Q: The target is the transposon-encoded protein TnpV from Eubacterium uniforme: MGQVGKYGLLWLNYMKENHKERYRLLWRIGRLYKVACQVHEEAWEMLDEIMEKRLAKHLPEDPSSTMKMWRLREEAKQIGEEMVLRDVVYRSR

The starting binder is a nanobody, numbered sequentially along its chain: QVQLVESGGGLVQAGGSLRLSCTASGRTFDARVMAWFRQAPGKERDRVSAISRVIDVMWYHDSVKGRFTISRDNAKNTVYLQMNSLKPEDTAVYYCAAIRFAPGGDDEFYPYWGQGTQVTVSS

In silico complex, binder last:
């Protein structure tokens, strides 16, 4: 709860740029930082579940291959982050 | 460090059934996916089935769908492969694998392997 994190920072910027009135309200009432931390926690949990799901469904035939496993991880992170940004981070609170 | 022990292999006639078990030792809650692979003589290791730890997400190779069922008991850190309607083509050493990763992908997805258990399906 005490760490804004990558997704909390992205959310803060999103709100400042796209929802200025709501951003100022949350800042004024002292909730902006707390909400940013909550966004990061929610985003992180969703990404983690997406990565686990994709690993289970797309495990390479040769998982001893460092390259194939790295590629799977990077693809899962990319796809998962796109979903997390859309569904959790780039939303008004 | 994860250590995996497979059991349940053996000799069975075509059409028969076997149940494989794989127990991860120590603190294995970090293993996010458990999987079964197999390797027949003279062939490359092949994927058989996988199961996620947190969500009931399962994957099966098309050659085993409808015949094999993967399941897990998280309290025992054990994954099972129920193998029904066995065919001579299923003859192989079956390996259990456990894949760990930290949230955010800080660790590589390097699998940890068991020693394998022999499954032999006679005609």
């Amino acid at each position: 709860m005490g760490q804004v994190g990558k997704y909390g920072l992205l959310w803060l910027n999103y709100m400042k740029e796209n929802h200025k009135e709501r951003y100022r309200l949350l800042w004024r009432i002292g909730r902006l930082y707390k909400v940013a931390c909550q966004v990061h926690e929610e985003a992180w949990e969703m990404l983690d579940e997406i990565m686990e799901k994709r690993l289970a469904k797309h495990l390479p035939e040769d998982p001893s291959s460092t390259m194939k496993m790295w590629r799977l991880r990077e693809e899962a992170k990319q796809i998962g982050e796109e979903m997390v940004l859309r569904d959790v981070v780039y939303r008004s609170r | 460090q994860v250590q995996l022990v497979e059991s349940g292999g053996g000799l069975v006639q075509a059409g028969g059934s076997l149940r494989l078990s794989c127990t991860a030792s120590g603190r294995t809650f970090d293993a996010r996916v458990m999987a079964w692979f197999r390797q027949a003589p003279g062939k490359e290791r092949d994927r058989v089935s996988a199961i996620s730890r947190v969500i009931d997400v399962m994957w099966y190779h098309d050659s085993v769908k409808g015949r094999f069922t993967i399941s897990r008991d998280n309290a025992k850190n054990t994954v099972y492969l129920q193998m029904n309607s066995l065919k001579p083509e299923d003859t192989a050493v079956y390996y259990c694998a456990a894949i760990r990763f930290a949230p955010g992908g800080d660790d590589e997805f390097y699998p940890y392997w068991g020693q394998g258990t022999q499954v032999t399906v006679s005609s």

How does it sit?

A: All structures and binding effects here are computed, not measured, and may be mistaken. The nanobody lies along a target helix and the loop after it. Binder R32, in CDR1, forms salt bridges with target D48 and E52, while CDR2 backbone hydrogen-bonds to E52. In CDR3, F101 and F109 cover target M51 and L55. Framework F37, R47 and W113 meet the target loop from L59 to S64. Each round is compared with the parent, the best design so far.

Q: Does G104Y make this a better or a worse binder?

A: A worse one, by prediction, so it is dropped. Binder G104, in CDR3, only grazes target W44 and K77. With tyrosine there, the complex cannot be modelled reliably. The ring may be too bulky for this turn.

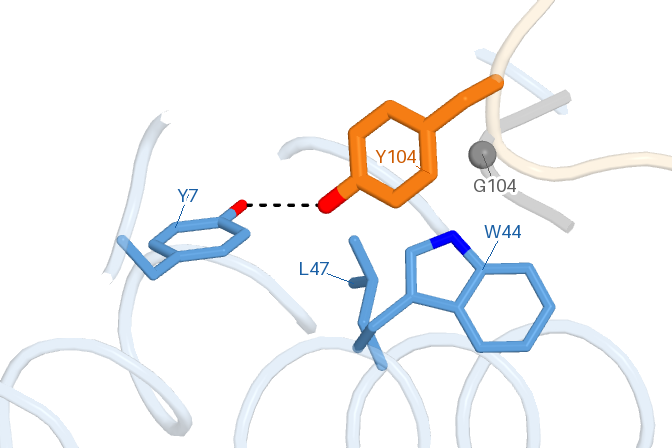
G104Y near target Y7, W44 and L47, with the old residue gray, the new one orange and the target's residues blue. In every panel, a dashed line is a polar contact in that particular model; the text counts only contacts that most of the models share.

Q: Is D30S+V54A+P103G expected to keep, gain or lose binding?

A: Likely to gain, and it becomes the parent. Binder position 30, in CDR1, has no lasting contact either way. In CDR2, A54 keeps the backbone hydrogen bond to target E52 but loses valine's packing. In CDR3, G103 only brushes target W44 and D48, where proline rested. Elsewhere, binder D56 gains a salt bridge with target K53, binder R32 settles against D48, and binder I55 leaves E49. Smaller residues may let the loops adjust, but no single mutation can be credited.

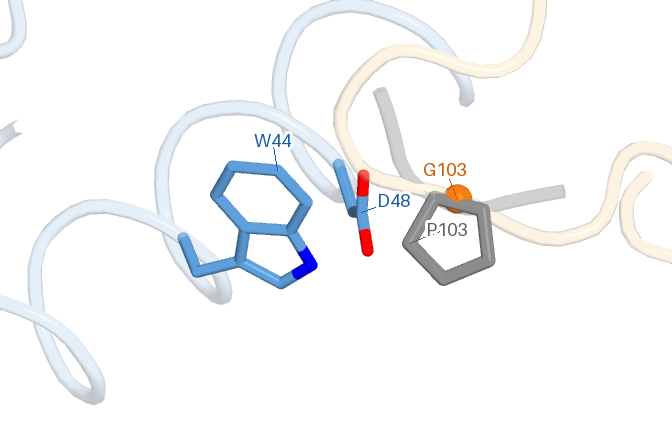
P103G beside target W44 and D48.

Q: Does A102N affect how the nanobody binds?

A: It seems to: predicted binding improves, and N102 is carried forward. Neither alanine nor asparagine at this CDR3 position touches the target consistently, so the contacts don't explain the gain.

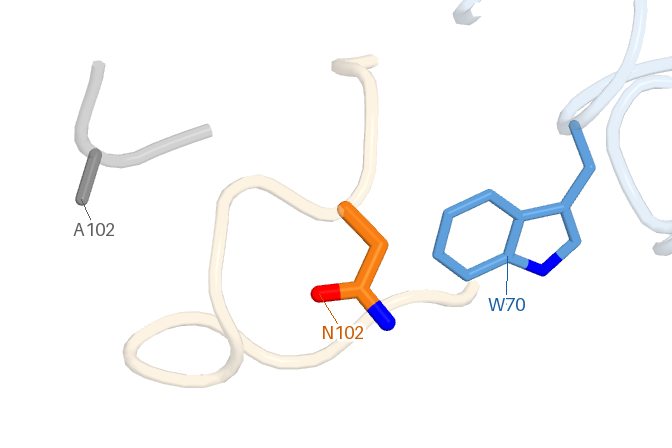
A102N in an overlay, with target W70.

Q: Is R100K an upgrade or a downgrade?

A: Neither; a sideways move in the predictions, and the parent stays. This CDR3 position keeps its positive charge and has no stable target contact with either residue, which fits the lack of effect.

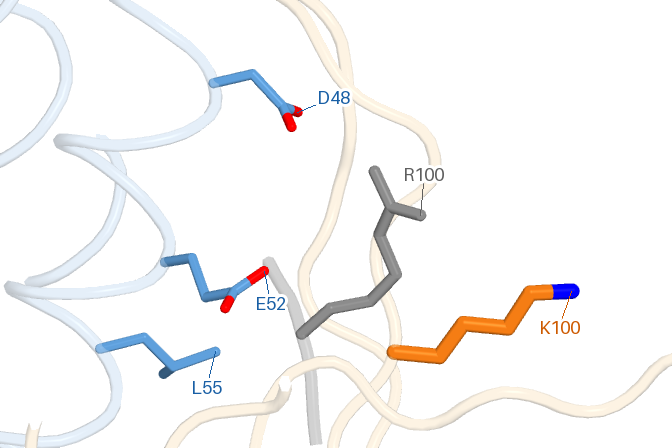
R100K with target D48, E52 and L55.

Q: Would A31K+R53K+F109W give a better or a worse binder?

A: A far worse one, as computed, and it is discarded. In the parent, CDR1's A31 is out of steady contact, CDR2's R53 forms a salt bridge with target E52, and CDR3's F109 lies against target M69. The variant has no dependable placement. Lysine might pair less well than arginine, or tryptophan might crowd the hydrophobic patch, but the effects cannot be separated.

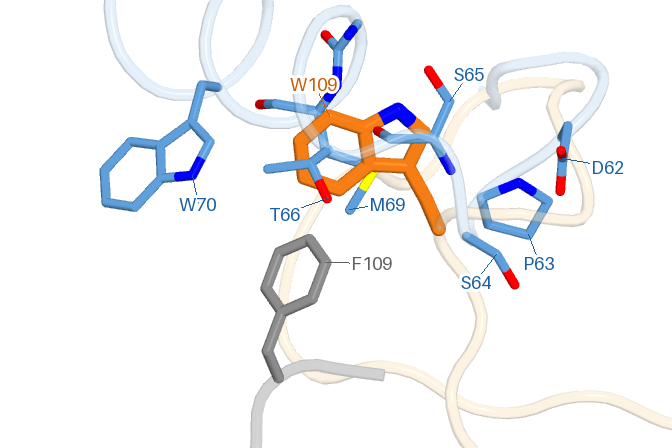
F109W overlaid near target P63, S64, M69 and W70.

Q: Should I51M keep, gain or lose binding?

A: It is predicted to lose a great deal, so I51 stays. This CDR2 residue hardly reaches target A56, yet methionine leaves the docking uncertain. So light a contact explains little; isoleucine may instead support the loop from within the nanobody.

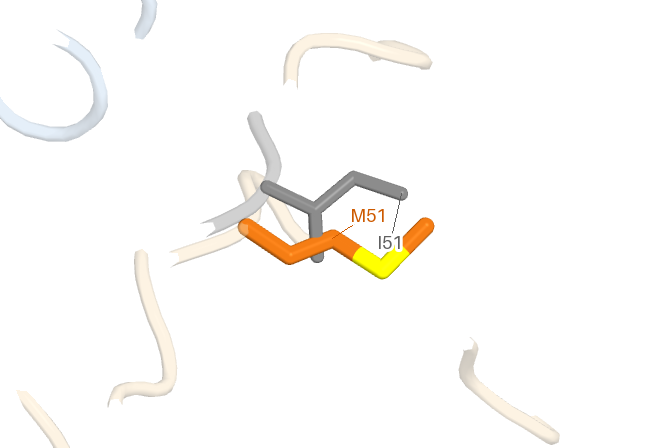
I51M, with no target residue close enough to draw.

Q: Does D56Y have any effect on binding?

A: It appears to: modelled binding weakens sharply, and the parent stands. Binder D56, in CDR2, rests against target K53 and forms a salt bridge with it. Tyrosine removes the negative charge and adds bulk, and no convincing complex emerges. That suggests the charge pair is worth keeping.

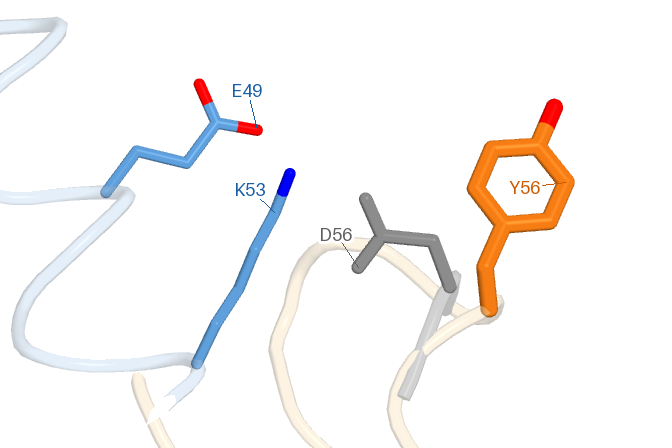
D56Y overlaid beside target E49 and K53.

Q: For binding, is A31R+D56Y+V57Q a step up or a step down?

A: A large predicted step down, and none of it is kept. Binder A31 has no regular contact to lose, but D56 pairs with target K53, and its CDR2 neighbor V57 sits against target K53, A56 and K57. The variant's position is unresolved. D56Y does similar harm alone, so this says little about the other mutations.

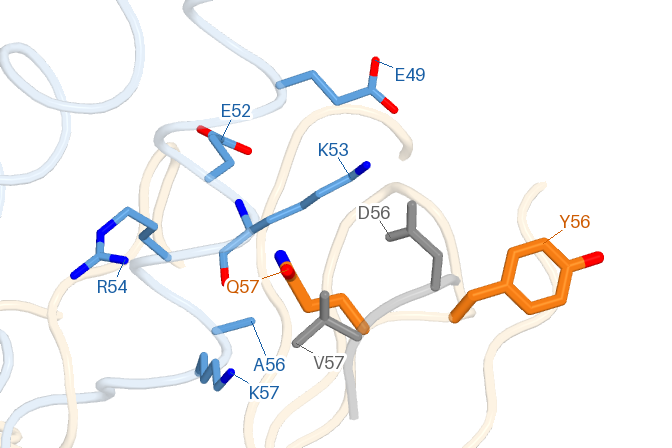
D56Y and V57Q overlaid near target E52, K53, A56 and K57.

Q: Does P111L make for a better or a worse binder?

A: A better one, by prediction, and it joins the parent. At the end of CDR3, proline touches target P63; leucine keeps that contact and extends to S64. Binder D107 also comes to lie against target R73 and gains a salt bridge with K77. The longer nonpolar side chain may cover the target loop more fully, while removing proline may let CDR3 reposition.

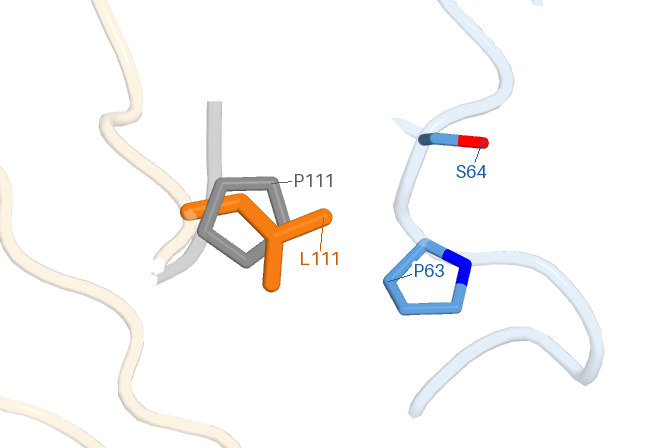
P111L beside target P63 and S64.

Q: Is S52D likely to keep, gain or lose binding?

A: Likely to lose it heavily, so serine stays. Binder S52, in CDR2, sits directly against target E52. With aspartate, no trustworthy binding arrangement appears. A larger, negatively charged group beside glutamate plausibly brings both crowding and repulsion.

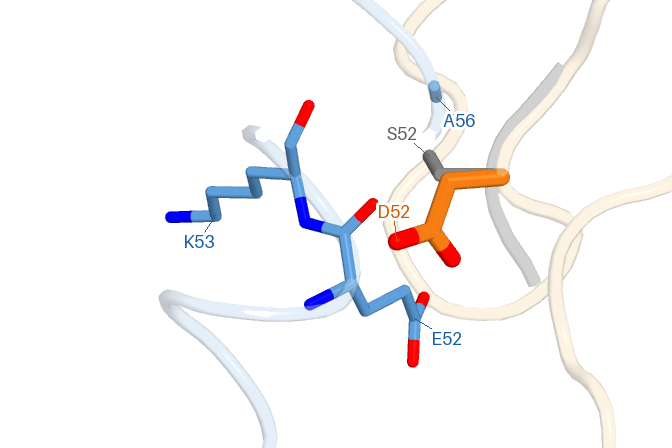
S52D overlaid near target E52, K53 and A56.

Q: Does S52M change how the nanobody binds?

A: It seems to: computed binding is much weaker, and the parent is unchanged. Methionine replaces the small serine against target E52, and the complex again cannot be placed with confidence. Since methionine is uncharged, limited room is a likelier common cause than repulsion alone.

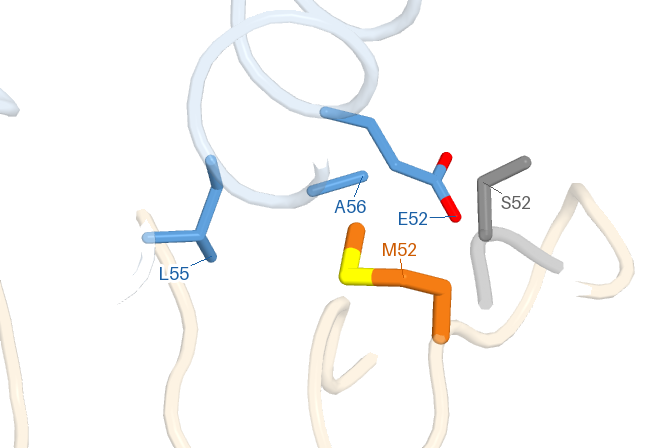
S52M near target E52, L55 and A56.

Q: Is V57S+G104L+F109L an upgrade or a downgrade?

A: A severe downgrade in the predictions, and it is set aside. In the parent, V57 contacts target K53, A56 and K57, the G104 backbone hydrogen-bonds to target D48, and F109 covers target M51, L55, M69 and R73. The variant finds no reliable fit. Shrinking the side chains at 57 and 109 could cost hydrophobic packing, though the blame cannot be assigned.

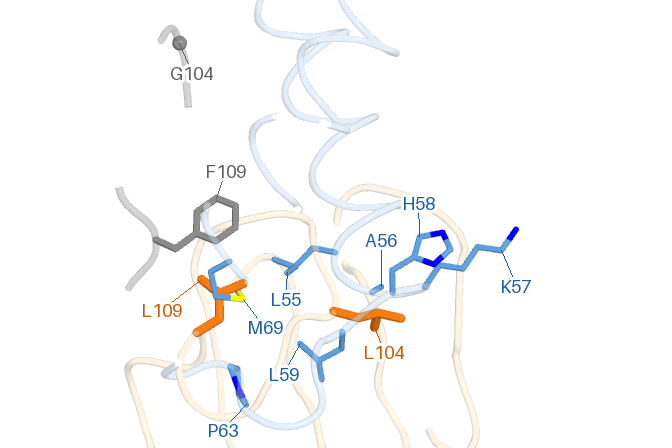
F109L and G104L in an overlay, with target residues including L55, L59, P63 and M69.

Q: Would G104V turn this into a better or a worse binder?

A: Neither; predicted binding stays comparable, and glycine is retained. Valine trades the backbone hydrogen bond to target D48 for packing against target W44, L47, D48 and M51. Binder R53 gains a salt bridge with E52 and I99 reaches target L59, while binder D56 moves away from the like-charged E52. However, F101 loses target D48 and F109 loses M51. The gains and losses seem to cancel. Valine apparently fits where tyrosine, on an earlier parent, does not.

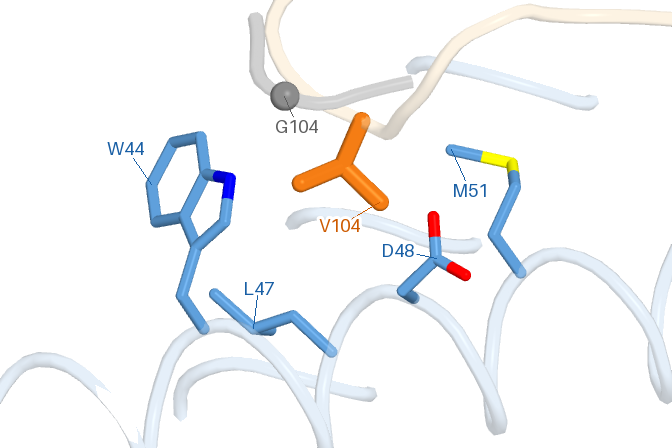
G104V in an overlay with target W44, L47, D48 and M51.

Q: Is N102E expected to keep, gain or lose binding?

A: Likely to keep it, so the parent stays. Asparagine and glutamate both only skim target D48. This CDR3 position is probably too peripheral for the added negative charge to matter much.

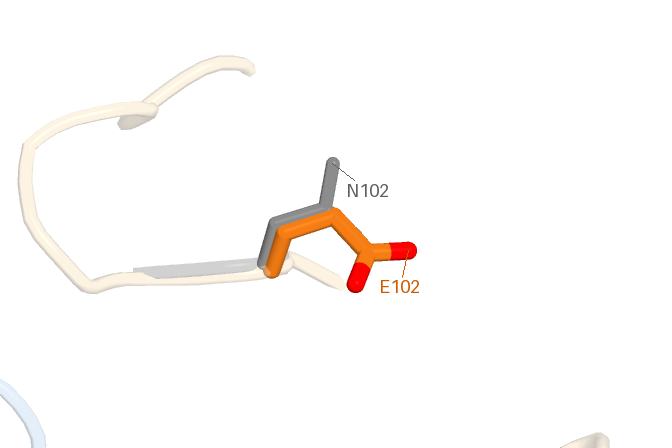
N102E, with no target residue near enough to show.

Q: Does S52T affect binding?

A: It seems to: predicted binding weakens, though less than with aspartate or methionine, and it is not adopted. Threonine still rests against target E52, and binder I99 gains target L59. But binder D56, while moving away from E52, loses its packing and salt bridge with target K53. Even an extra methyl group may displace CDR2, consistent with a tight space at this position.

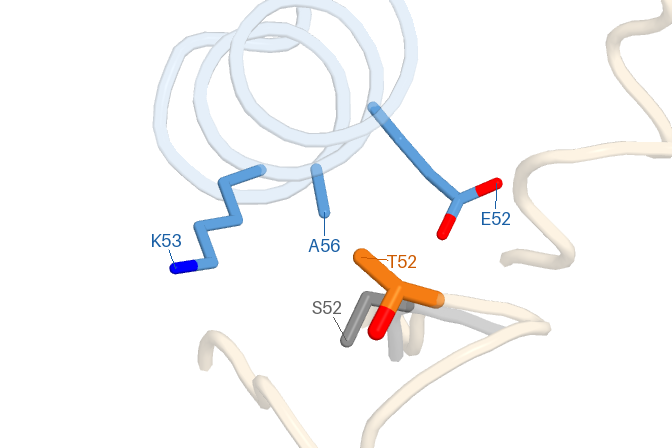
S52T beside target E52, K53 and A56.

Q: Is R32Y+V33A+D56G a move up or down?

A: Far down, as modelled, and the parent holds. In CDR1, Y32 loses arginine's packing and salt bridge with target E52, and A33 keeps target L55 but no longer reaches A56. G56 gives up the salt bridge with target K53. The nanobody shifts: R53 leans on target E52 and the N102 backbone bonds to target R73, but S52 and F101 leave E52, and V57 leaves A56. Losing the charge pairs is a plausible cause, though no mutation is isolated.

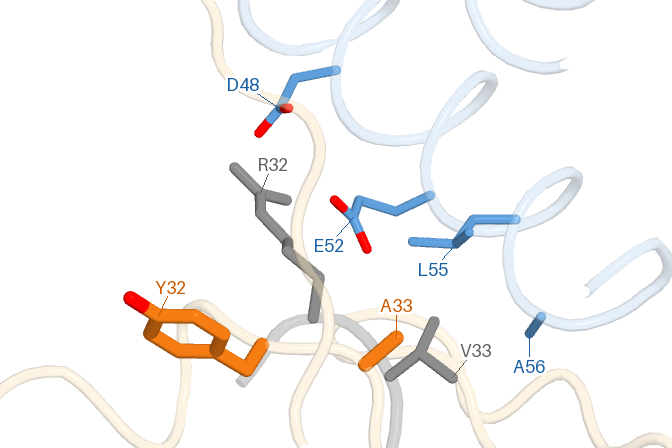
R32Y and V33A near target D48, E52, L55 and A56.

Q: Does R32P+R53S+D107H yield a better or a worse binder?

A: A much worse one, by prediction, so it is dropped. Binder P32 still touches target E52 but cannot form a salt bridge, and S53 loses the backbone hydrogen bond to it. In CDR3, H107 gives up aspartate's salt bridge with target K77 and backbone bond to R73, instead lying against target W44, L47, M51 and R73 and hydrogen-bonding to D48. Binder I99 gains target L59, but A50 loses target A56 and D56 draws away from K53 and E52. The new packing apparently cannot replace the lost polar contacts, whichever mutation matters most.

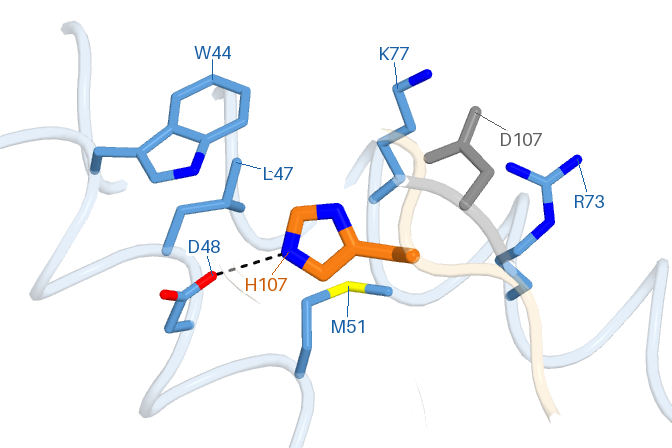
D107H among target W44, L47, D48, M51, R73 and K77.

Q: Should I51P keep, gain or lose binding?

A: It is expected to lose much of it, so isoleucine remains. The parent's I51 has only a glancing contact with target A56, yet the proline variant has no well-defined placement. Proline restricts the backbone and lacks an amide hydrogen. Together with I51M, this suggests that isoleucine helps shape CDR2.

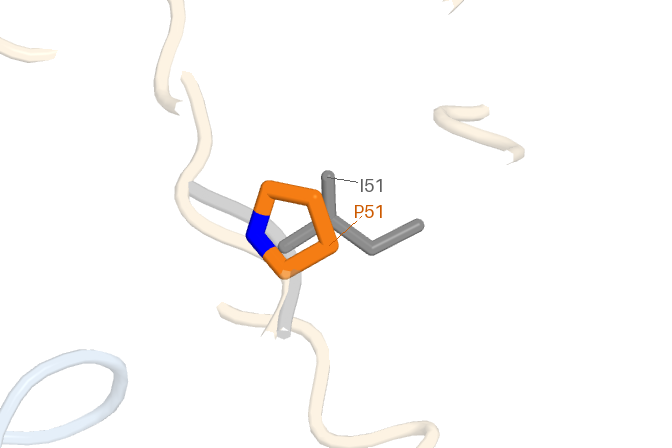
I51P, with no target residue within drawing range.

Q: Which design comes out best overall?

A: The one carrying D30S+V54A+A102N+P103G+P111L. It is predicted to bind far better than the start, with moderate confidence in its interface. Its sequence is: QVQLVESGGGLVQAGGSLRLSCTASGRTFSARVMAWFRQAPGKERDRVSAISRAIDVMWYHDSVKGRFTISRDNAKNTVYLQMNSLKPEDTAVYYCAAIRFNGGGDDEFYLYWGQGTQVTVSS

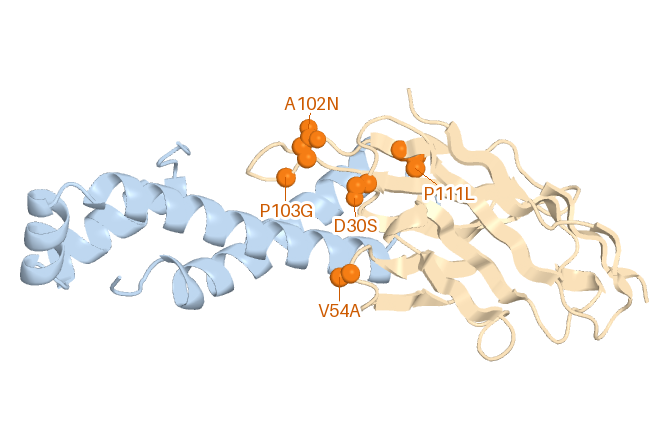
The whole final complex, with the target pale blue, the binder pale orange and side chains that differ from the start as orange spheres.

Q: What does this target want from a binder?

A: The predictions favor a hydrophobic center bordered by complementary charges. Binder F101 and F109 supply aromatic cover for target M51 and L55, helped at L55 by V33 and I99, while V57 lies against target A56 and its flanking lysines. Around them, binder R32 offers a positive charge to target E52, which also takes hydrogen bonds from the CDR2 backbone. Binder D56 and D107 offer negative charges to target K53 and K77. Along the target loop, framework F37, R47 and W113 provide contact, and leucine is preferred to proline at binder position 111. Several of these roles rest on modelled contacts and combined mutations alone.

The predictions also favor keeping the binder's small S52 and its I51, despite that residue's slight contact. Lysine at 100, glutamate at 102 and valine at 104 are tolerated without gain. They argue against enlarging S52, replacing I51 with methionine or proline, putting tyrosine at 56 or 104, and combinations that strip away the salt bridges.